# Mutating a nanobody against a PP2 domain-containing protein

The nanobody covers a patch of β-strands on its target, a PP2 domain-containing protein, along with neighbouring loops and helical residues. This surface mixes acidic and basic side chains with aromatic and aliphatic ones. All structures and effects described here come from computation, not from experiment.

Target sequence: QNRLKMDPEEVEARKYLGLQVQLGHCLSYILPQADEKLLWPSYIPLFDQLVYGISLNNGAQKYYLNKQTNSNRVYIPPKSLNIAWGHDPRYWKWELLEEWDKRALLAVLIKVNWFDVRGSVKASLLSSRILYLVAFVVYFNEDAHGWHVPVNLVLKKPNGCKIESKVNIEGKPKGEYFEVDAGELILDNCGCGDSGIIEFAMYEHGSHEKRGLVMKGVILRSKASDGCPHANVK

Starting nanobody: QVQLVESGGGLVQSGDSLRLSCTASGRPISALNNGWYRQAPGKRRELVADISTSGDIYYADSVKGRFTISRDNTKDTVYLQMNSLKPEDTAVYYCNAEDLRVLQEYWGKGTQVTVSS

Backbone model:
Amino acid sequence: QNRLKMDPEEVEARKYLGLQVQLGHCLSYILPQADEKLLWPSYIPLFDQLVYGISLNNGAQKYYLNKQTNSNRVYIPPKSLNIAWGHDPRYWKWELLEEWDKRALLAVLIKVNWFDVRGSVKASLLSSRILYLVAFVVYFNEDAHGWHVPVNLVLKKPNGCKIESKVNIEGKPKGEYFEVDAGELILDNCGCGDSGIIEFAMYEHGSHEKRGLVMKGVILRSKASDGCPHANVK
Amino acid sequence: QVQLVESGGGLVQSGDSLRLSCTASGRPISALNNGWYRQAPGKRRELVADISTSGDIYYADSVKGRFTISRDNTKDTVYLQMNSLKPEDTAVYYCNAEDLRVLQEYWGKGTQVTVSS
């Protein structure tokens, strides 16, 4: 069932495709975590399935292969985040995404003073030596209020280094998704063997009331090469 | 549902300028993260520039200072102004969009830019 080792048919198909995508060692970390039935043994349809996106670890993450850049993206839904007061219906409600036949729960902020949303992801889910942006994906509904104070963003890299910043999200158009950037990182080790944890937070702990932010989740997406030797492989 | 159509490519001499355009349909361009990628023969497709829904802009180091990405929401069009072109900029340039609502990427078919020495 598990294809941790590439069998000869997979190796041969990869060679035939001209190798714009590197799946060998990264795939060994991803495939055992998949929630849906993978399209084995048809290697090309499997690539298409991964490009479309697959759910991992009982819905804790969604993984997307970008075979054009030989990298990946990871999406972390709000149910996998630690949302302060998130299970209390006085403060947060959970609504389904209305525009697709696929179901995704969004966390809708009714009101809080202590706004605090945190998460983490294993570094092994990302491609090494690719520059990633880590961003919270949100929008403002009609009730949005209290965002005049910049929100705090934290990105903690596997080596323990932290990026801390304040981001002004006042004035963003209501009803349209936008990103709130927590920071950028690049994993220095080759392959998917990096064992560290990436942590991220978006918070504002002031005493004023905050309303109407809708949390879609966190995305870790490739941004660009940075001019180091790895950048020429992409 | 999103379709992207690039235009503006061509053959130019080193030092010349070109402006690429990418028109989106199916979704307002203001609702998308947009980017320009390029791919030279035998090389991987690489990000050149992008602009987020909130207007945050990124440039690859190889084009910083020479290329400018911009967006006209009323025309649903994203632009790449390419100044001081070099033979190394020769590639097929692809428009990319990411719809944050459904977390889907879309690609145009590309437009060829050729810079002669």
């Amino acid at each position: 069932q598990n294809r941790l080792k590439m069998d000869p048919e997979e190796v041969e198909a990869r060679k035939y495709l001209g190798l714009q995508v590197q799946l060998g060692h990264c795939l060994s970390y991803i495939l055992p975590q998949a929630d849906e039935k993978l399209l084995w043994p048809s290697y090309i349809p499997l690539f298409d399935q991964l490009v479309y996106g697959i759910s991992l670890n009982n819905g804790a993450q969604k993984y997307y292969l970008n075979k054009q850049t030989n990298s990946n993206r990871v999406y972390i839904p709000p149910k996998s985040l630690n949302i302060a007061w998130g299970h209390d219906p006085r403060y947060w409600k959970w609504e389904l995404l209305e525009e697709w036949d696929k179901r995704a729960l969004l966390a809708v902020l009714i009101k809080v003073n202590w706004f605090d949303v945190r998460g983490s992801v294993k570094a092994s889910l990302l491609s090494s030596r690719i520059l990633y942006l880590v961003a919270f994906v949100v929008y403002f509904n009609e009730d949005a209020h209290g965002w005049h104070v910049p929100v705090n963003l934290v990105l903690k890299k596997p080596n323990g280094c932290k990026i801390e910043s304040k981001v002004n999200i006042e004035g963003k158009p209501k009803g349209e998704y936008f990103e709130v950037d927590a920071g950028e990182l690049i994993l220095d080790n080759c392959g998917c063997g990096d064992s560290g944890i990436i942590e991220f937070a978006m918070y504002e702990h002031g005493s004023h009331e905050k309303r109407g932010l809708v949390m879609k989740g966190v995305i870790l997406r490739s941004k660009a090469s940075d001019g180091c030797p790895h950048a020429n492989v992409k | 549902q999103v379709q992207l159509v690039e235009s503006g490519g061509g053959l130019v001499q080193s030092g010349d300028s070109l402006r690429l355009s990418c028109t989106a349909s199916g979704r307002p361009i203001s609702a998308l993260n947009n980017g320009w990628y390029r791919q030279a023969p035998g090389k991987r497709r690489e990000l050149v520039a992008d602009i987020s829904t909130s207007g945050d802009i990124y440039y690859a180091d190889s084009v910083k200072g020479r290329f400018t990405i911009s967006r006209d929401n009323t025309k649903d069009t994203v632009y790449l102004q390419m100044n001081s072109l070099k033979p190394e900029d020769t590639a097929v340039y692809y428009c990319n969009a990411e719809d944050l609502r459904v977390l889907q990427e879309y690609w145009g078919k590309g437009t060829q830019v050729t810079v002669s020495s």

Numbering is sequential along each chain and follows no antibody scheme. Each round mutates the nanobody and compares it with the baseline, the best design up to that point.

## Round 1: positions 98 and 103

With Glu98 to Arg and Leu103 to Phe, both in CDR3, the binder is predicted to bind far worse. Glu98 forms salt bridges with target Arg73 and Arg221, and Leu103 rests against target Tyr75 and Lys216. The variant cannot be placed reliably on the target. Repulsion between arginines is a plausible cause, though the bulkier Phe may contribute. Neither mutation is kept.

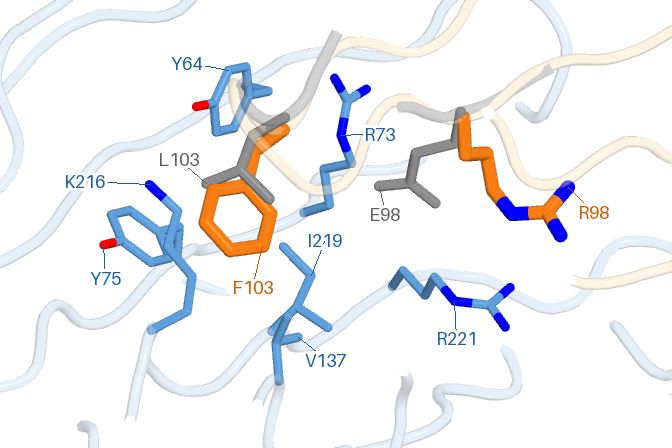
Glu98 to Arg and Leu103 to Phe near target Arg73, Tyr75, Lys216 and Arg221, with old side chains gray, new ones orange and target residues blue. Each close-up shows one of several predicted models, with close polar atoms joined by dashes; the text goes by what most predictions agree on, which may be fewer bonds.

## Round 2: positions 58 and 102

If we introduce Tyr58 to Phe in CDR2 and Val102 to Thr in CDR3, we see tighter predicted binding. Phe58 keeps the contact with target Lys223 and adds target Leu131, a suitable neighbour for a nonpolar ring. Thr102 lies against target Trp100, as Val did. Binder Asp50 gains a salt bridge with Lys223, while binder Arg101 loses its bridge to target Glu99. The pair enters the baseline.

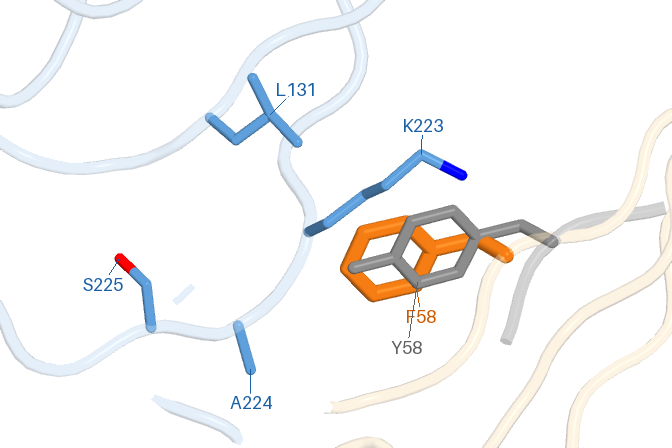
Tyr58 to Phe beside target Leu131 and Lys223.

## Round 3: position 33

The Asn33 to Thr variant's modelled grip on the target is much looser than before. Asn33, in CDR1, hydrogen-bonds to target Glu179, which Thr only grazes. The shorter, branched side chain probably cannot reach far enough to make the bond. Asn33 stays.

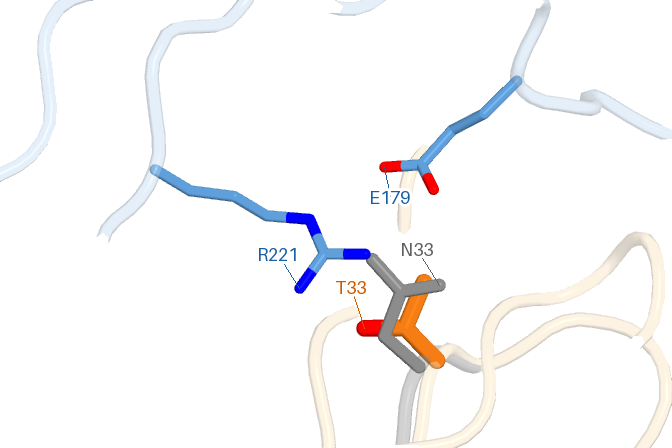
Asn33 to Thr with target Glu179 and Arg221.

## Round 4: positions 58 and 100

With Phe58 to Gln and Leu100 to Phe, the binder likely ranks far below the baseline. Leu100, in CDR3, nestles among target Val137, Tyr177, Phe178 and Glu179, while Phe58 touches target Leu131 and Lys223. No dependable binding mode emerges. Crowding at position 100 or loss of the ring at 58 could be responsible, and both mutations are dropped.

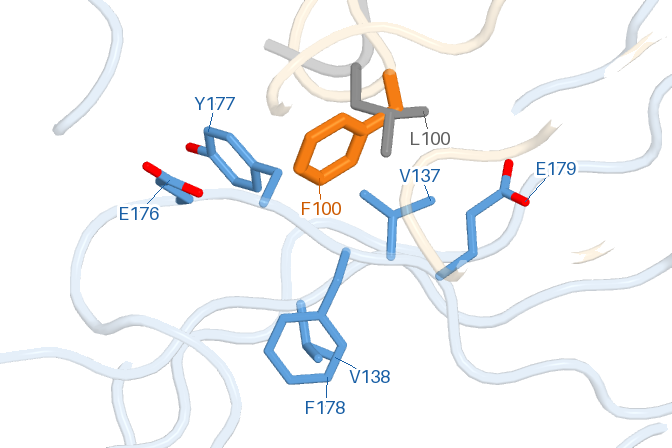
Leu100 to Phe, laid onto the earlier design's pose, with target Val137, Tyr177, Phe178 and Glu179.

## Round 5: positions 33 and 102

The variant carrying Asn33 to Gly and Thr102 to Lys is predicted to bind the target far worse. Gly has no side chain to bond with target Glu179. Lys102 still meets target Trp100, but binder Arg101 loses its contact with that ring. The missing hydrogen bond would fit round 3, although Lys may also play a part. The baseline stands.

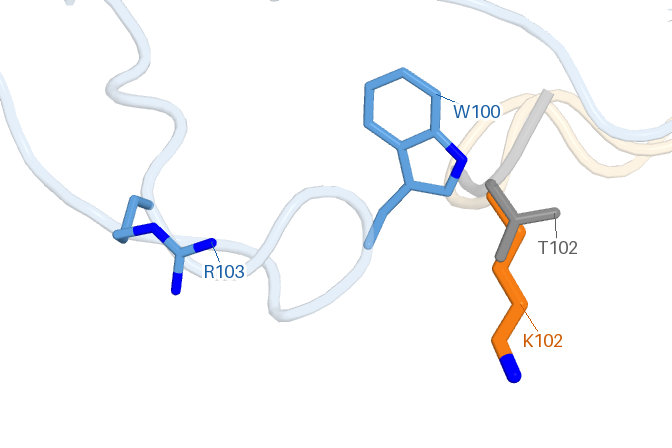
Thr102 to Lys beside target Trp100 and Arg103.

## Round 6: positions 52 and 54

Relative to the baseline, Ser52 to His and Ser54 to Asn in CDR2 leave the computed association essentially unaltered. Ser52 only brushes target Glu179 and Arg221, whereas His hydrogen-bonds to target Glu179 and Lys223. Asn54 retains the serine's bond to the Glu179 backbone. However, the binder's Asp50 loses its bridge to Arg221 and its Phe58 leaves Leu131, so gains and losses may cancel. The pair is not adopted.

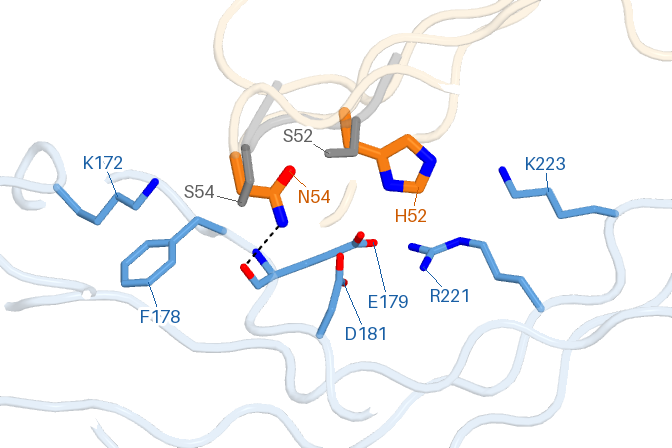
Ser52 to His and Ser54 to Asn near target Lys172, Glu179, Asp181, Arg221 and Lys223.

## Round 7: positions 100 and 104

As for Leu100 to Glu with Gln104 to Tyr, the binder ends up with far weaker predicted binding. In the baseline, CDR3 residue Gln104 lies against target Tyr52 and hydrogen-bonds to its backbone. The variant's position on the target is uncertain. Glu100 would bring a charge into a largely nonpolar site beside target Glu179, which is probably unfavorable, but its effect cannot be separated from that of Tyr104. Both are discarded.

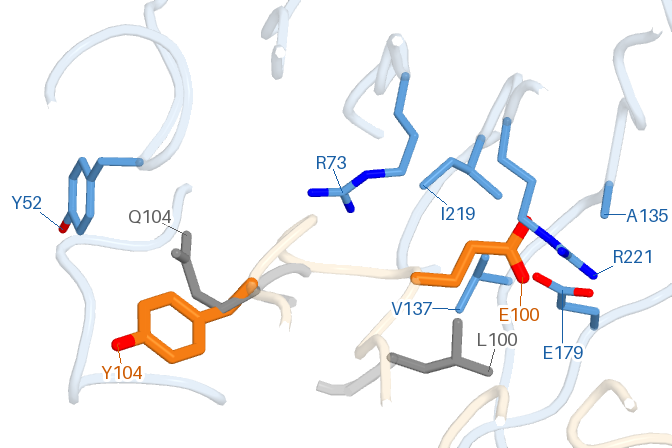
Leu100 to Glu and Gln104 to Tyr, laid onto the earlier design's pose, with target Tyr52, Val137 and Glu179.

## Round 8: position 29

If we introduce Ile29 to Val in CDR1, predicted binding holds steady. Neither side chain makes lasting contact with the target, so removing a methyl group here presumably matters little. Ile29 is retained.

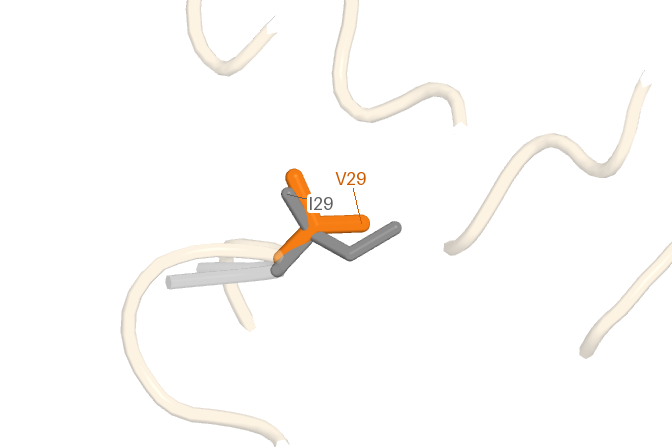
Ile29 to Val, with no target residue close enough to be drawn.

## Round 9: positions 50 and 98

With Asp50 to Gly and Glu98 to Asp, the modelled grip is far looser than before. Asp50, in CDR2, pairs with target Arg221 and Lys223, and Glu98 with target Arg73. The variant yields no trustworthy complex. Gly removes a charge that suits this basic patch, and Asp shortens the side chain at 98, so either could be costly. Neither is kept.

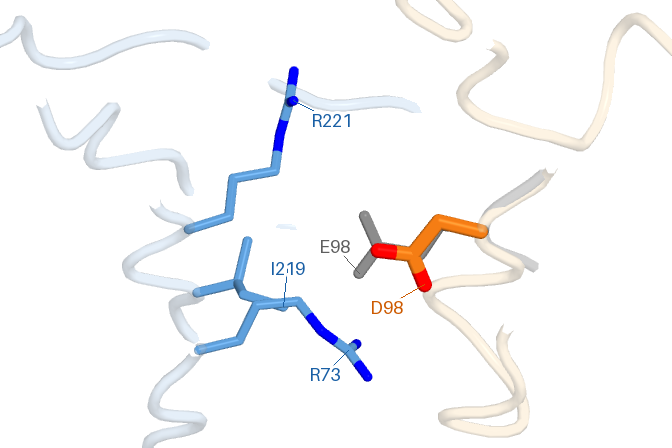
Glu98 to Asp, laid onto the earlier design's pose, with target Arg73, Ile219 and Arg221.

## Round 10: position 58

With Phe58 returned to Tyr, the binder likely ranks alongside the baseline. Tyr keeps the contact with target Lys223 but not Leu131, and binder Arg101 slips off target Trp100. Either ring appears to serve, which suggests that the gain in round 2 owes more to Thr102, though the contacts do not show why. Phe58 remains.

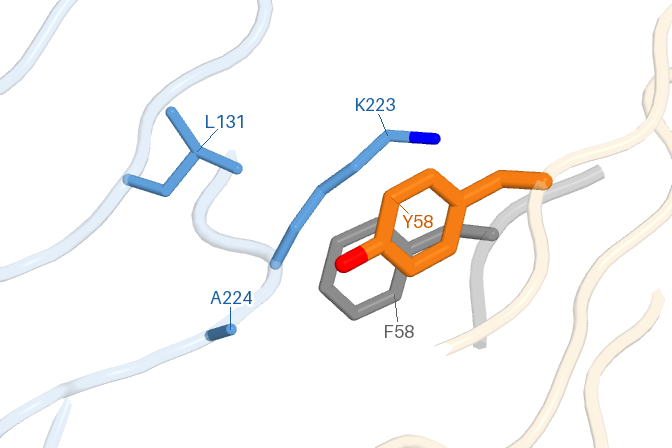
Phe58 to Tyr beside target Leu131, Lys223 and Ala224.

## Round 11: position 100

The Leu100 to Phe variant is expected to bind the target far worse. As in round 4, the model settles on no reliable pose, so this mutation alone is enough to account for that result. The site formed by target Val137, Tyr177, Phe178 and Glu179 seems to fit a branched aliphatic chain better than a large, rigid ring. Leu100 stays.

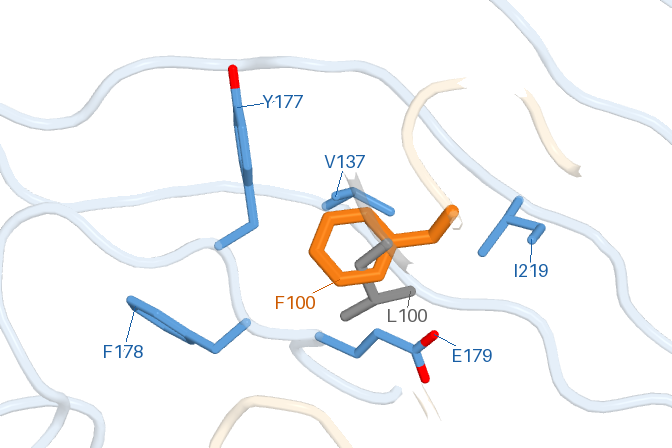
Leu100 to Phe among target Val137, Tyr177, Phe178 and Glu179.

## Round 12: position 98

Relative to the baseline, Glu98 to Leu strengthens the predicted association. The salt bridge with target Arg73 disappears, and Leu lightly touches target Arg73, Ile219 and Arg221. In CDR2, Thr53 gains a hydrogen bond to the backbone of target Tyr177, and Ser54 meets target Lys172. Burying a carboxylate may cost more than its salt bridge repays, while Leu offers similar bulk without the charge. Leu98 joins the baseline.

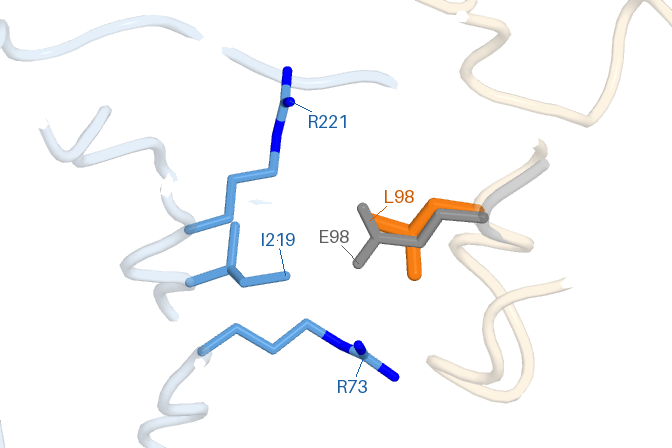
Glu98 to Leu beside target Arg73, Ile219 and Arg221.

## Round 13: position 98

As for Leu98 to Ala, the binder ends up binding far worse in the model. Ala keeps none of the leucine's light contacts. Binder Asp50 also loses its bridge to target Lys223, and framework Trp107 parts from target Thr69. Removing the charge is apparently not enough, and the position seems to need bulk to support the surrounding interface. Leu98 is retained.

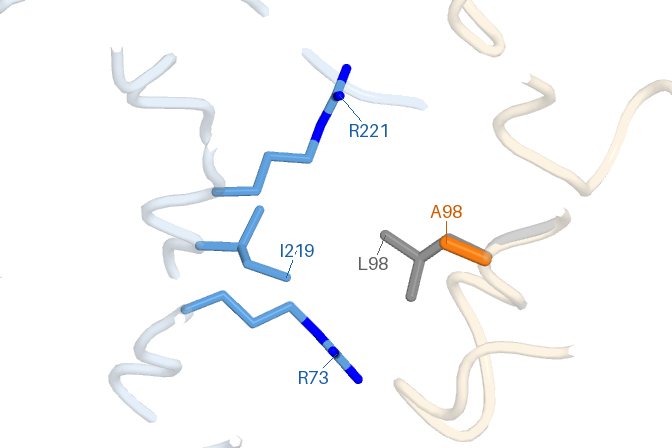
Leu98 to Ala beside target Arg73, Ile219 and Arg221.

## Round 14: positions 54 and 56

If we introduce Ser54 to Asn and Asp56 to Asn in CDR2, we see tighter predicted binding. Previously, Ser54 rests on target Lys172 and Asp56 sits near the like-charged target Asp181. Both asparagines now hydrogen-bond to Asp181, and Asn54 also bonds through its backbone to Lys172 and to the backbone of target Glu179. Binder Ser52 gains a bond to Glu179, while binder Thr53 touches target Phe178 and shifts its bond from the backbone of Tyr177 to that of Glu179. Replacing repulsion with hydrogen bonding plausibly helps, but neither mutation is tested alone. Both are carried forward.

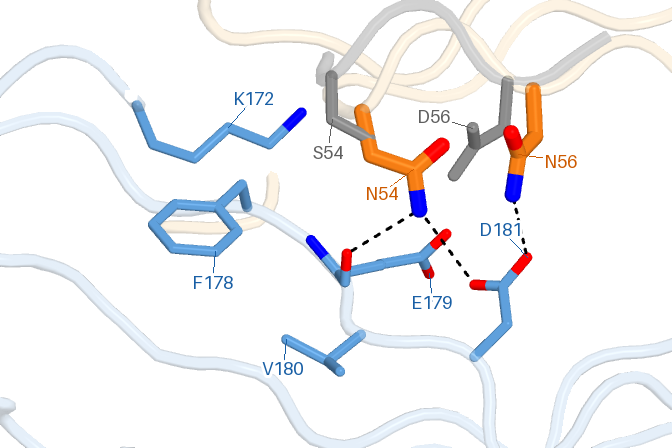
Ser54 to Asn and Asp56 to Asn with target Lys172, Glu179 and Asp181.

## Round 15: positions 52 and 53

With Ser52 to Gly and Thr53 to Ile, the computed grip is about as tight as before. Both positions lose their hydrogen bonds to target Glu179, though Ile53 still touches target Phe178. Binder Asn54 loses its bond to Asp181, and binder Arg101 trades contact with target Trp100 for a salt bridge to target Glu98. The contacts do not clearly explain why these losses cost so little. The baseline is unchanged.

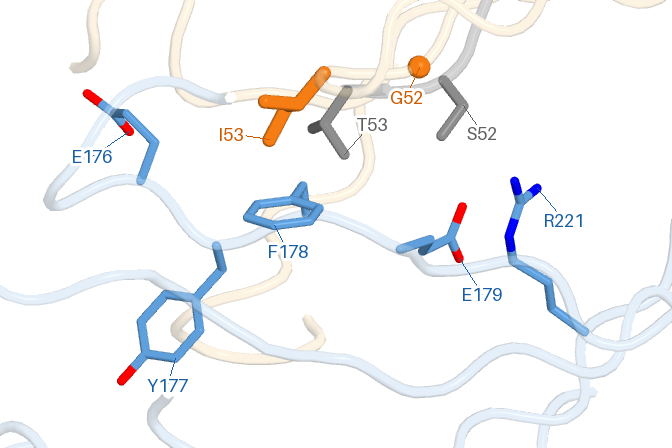
Ser52 to Gly and Thr53 to Ile near target Tyr177, Phe178, Glu179 and Arg221.

## The resulting design

The best design comes from round 14 and carries Ser54 to Asn, Asp56 to Asn, Tyr58 to Phe, Glu98 to Leu and Val102 to Thr. It is predicted to bind far better than the starting nanobody, with a confidently modelled interface.

Final nanobody: QVQLVESGGGLVQSGDSLRLSCTASGRPISALNNGWYRQAPGKRRELVADISTNGNIFYADSVKGRFTISRDNTKDTVYLQMNSLKPEDTAVYYCNALDLRTLQEYWGKGTQVTVSS

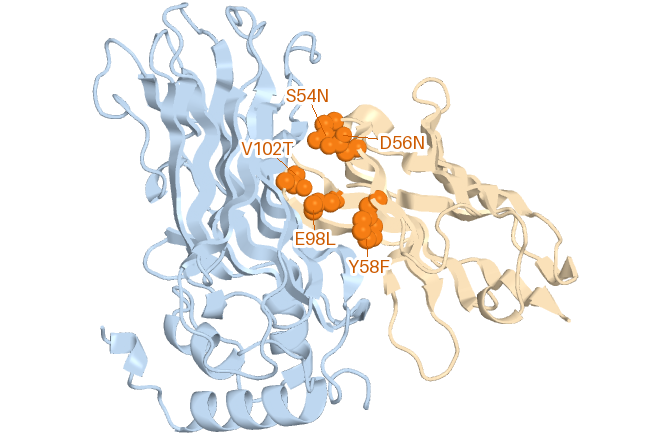
The whole final complex, with the target pale blue, the binder pale orange and side chains that differ from the start as orange spheres.

## What the predictions favor

In CDR3, the predictions favor Leu100 in the site around target Val137, Tyr177 and Phe178, and Leu98 beside target Arg73. Thr102 appears to suit target Trp100. Along the acidic stretch of target Glu179 and Asp181, they favor neutral hydrogen-bond donors: Asn33, and Asn54 together with Asn56. Near target Arg221 and Lys223, the favored design keeps the acidic Asp50 and an aromatic ring at 58, where Phe and Tyr perform alike. Binder positions 29, 52 and 53 tolerate the substitutions tried.

The clearest changes to avoid are Thr at 33, Phe at 100 and Ala at 98, each of which alone sharply weakens predicted binding. Gly at 33 or 50, Arg or Asp at 98 and Glu at 100 are also suspect, although each is seen only alongside another mutation.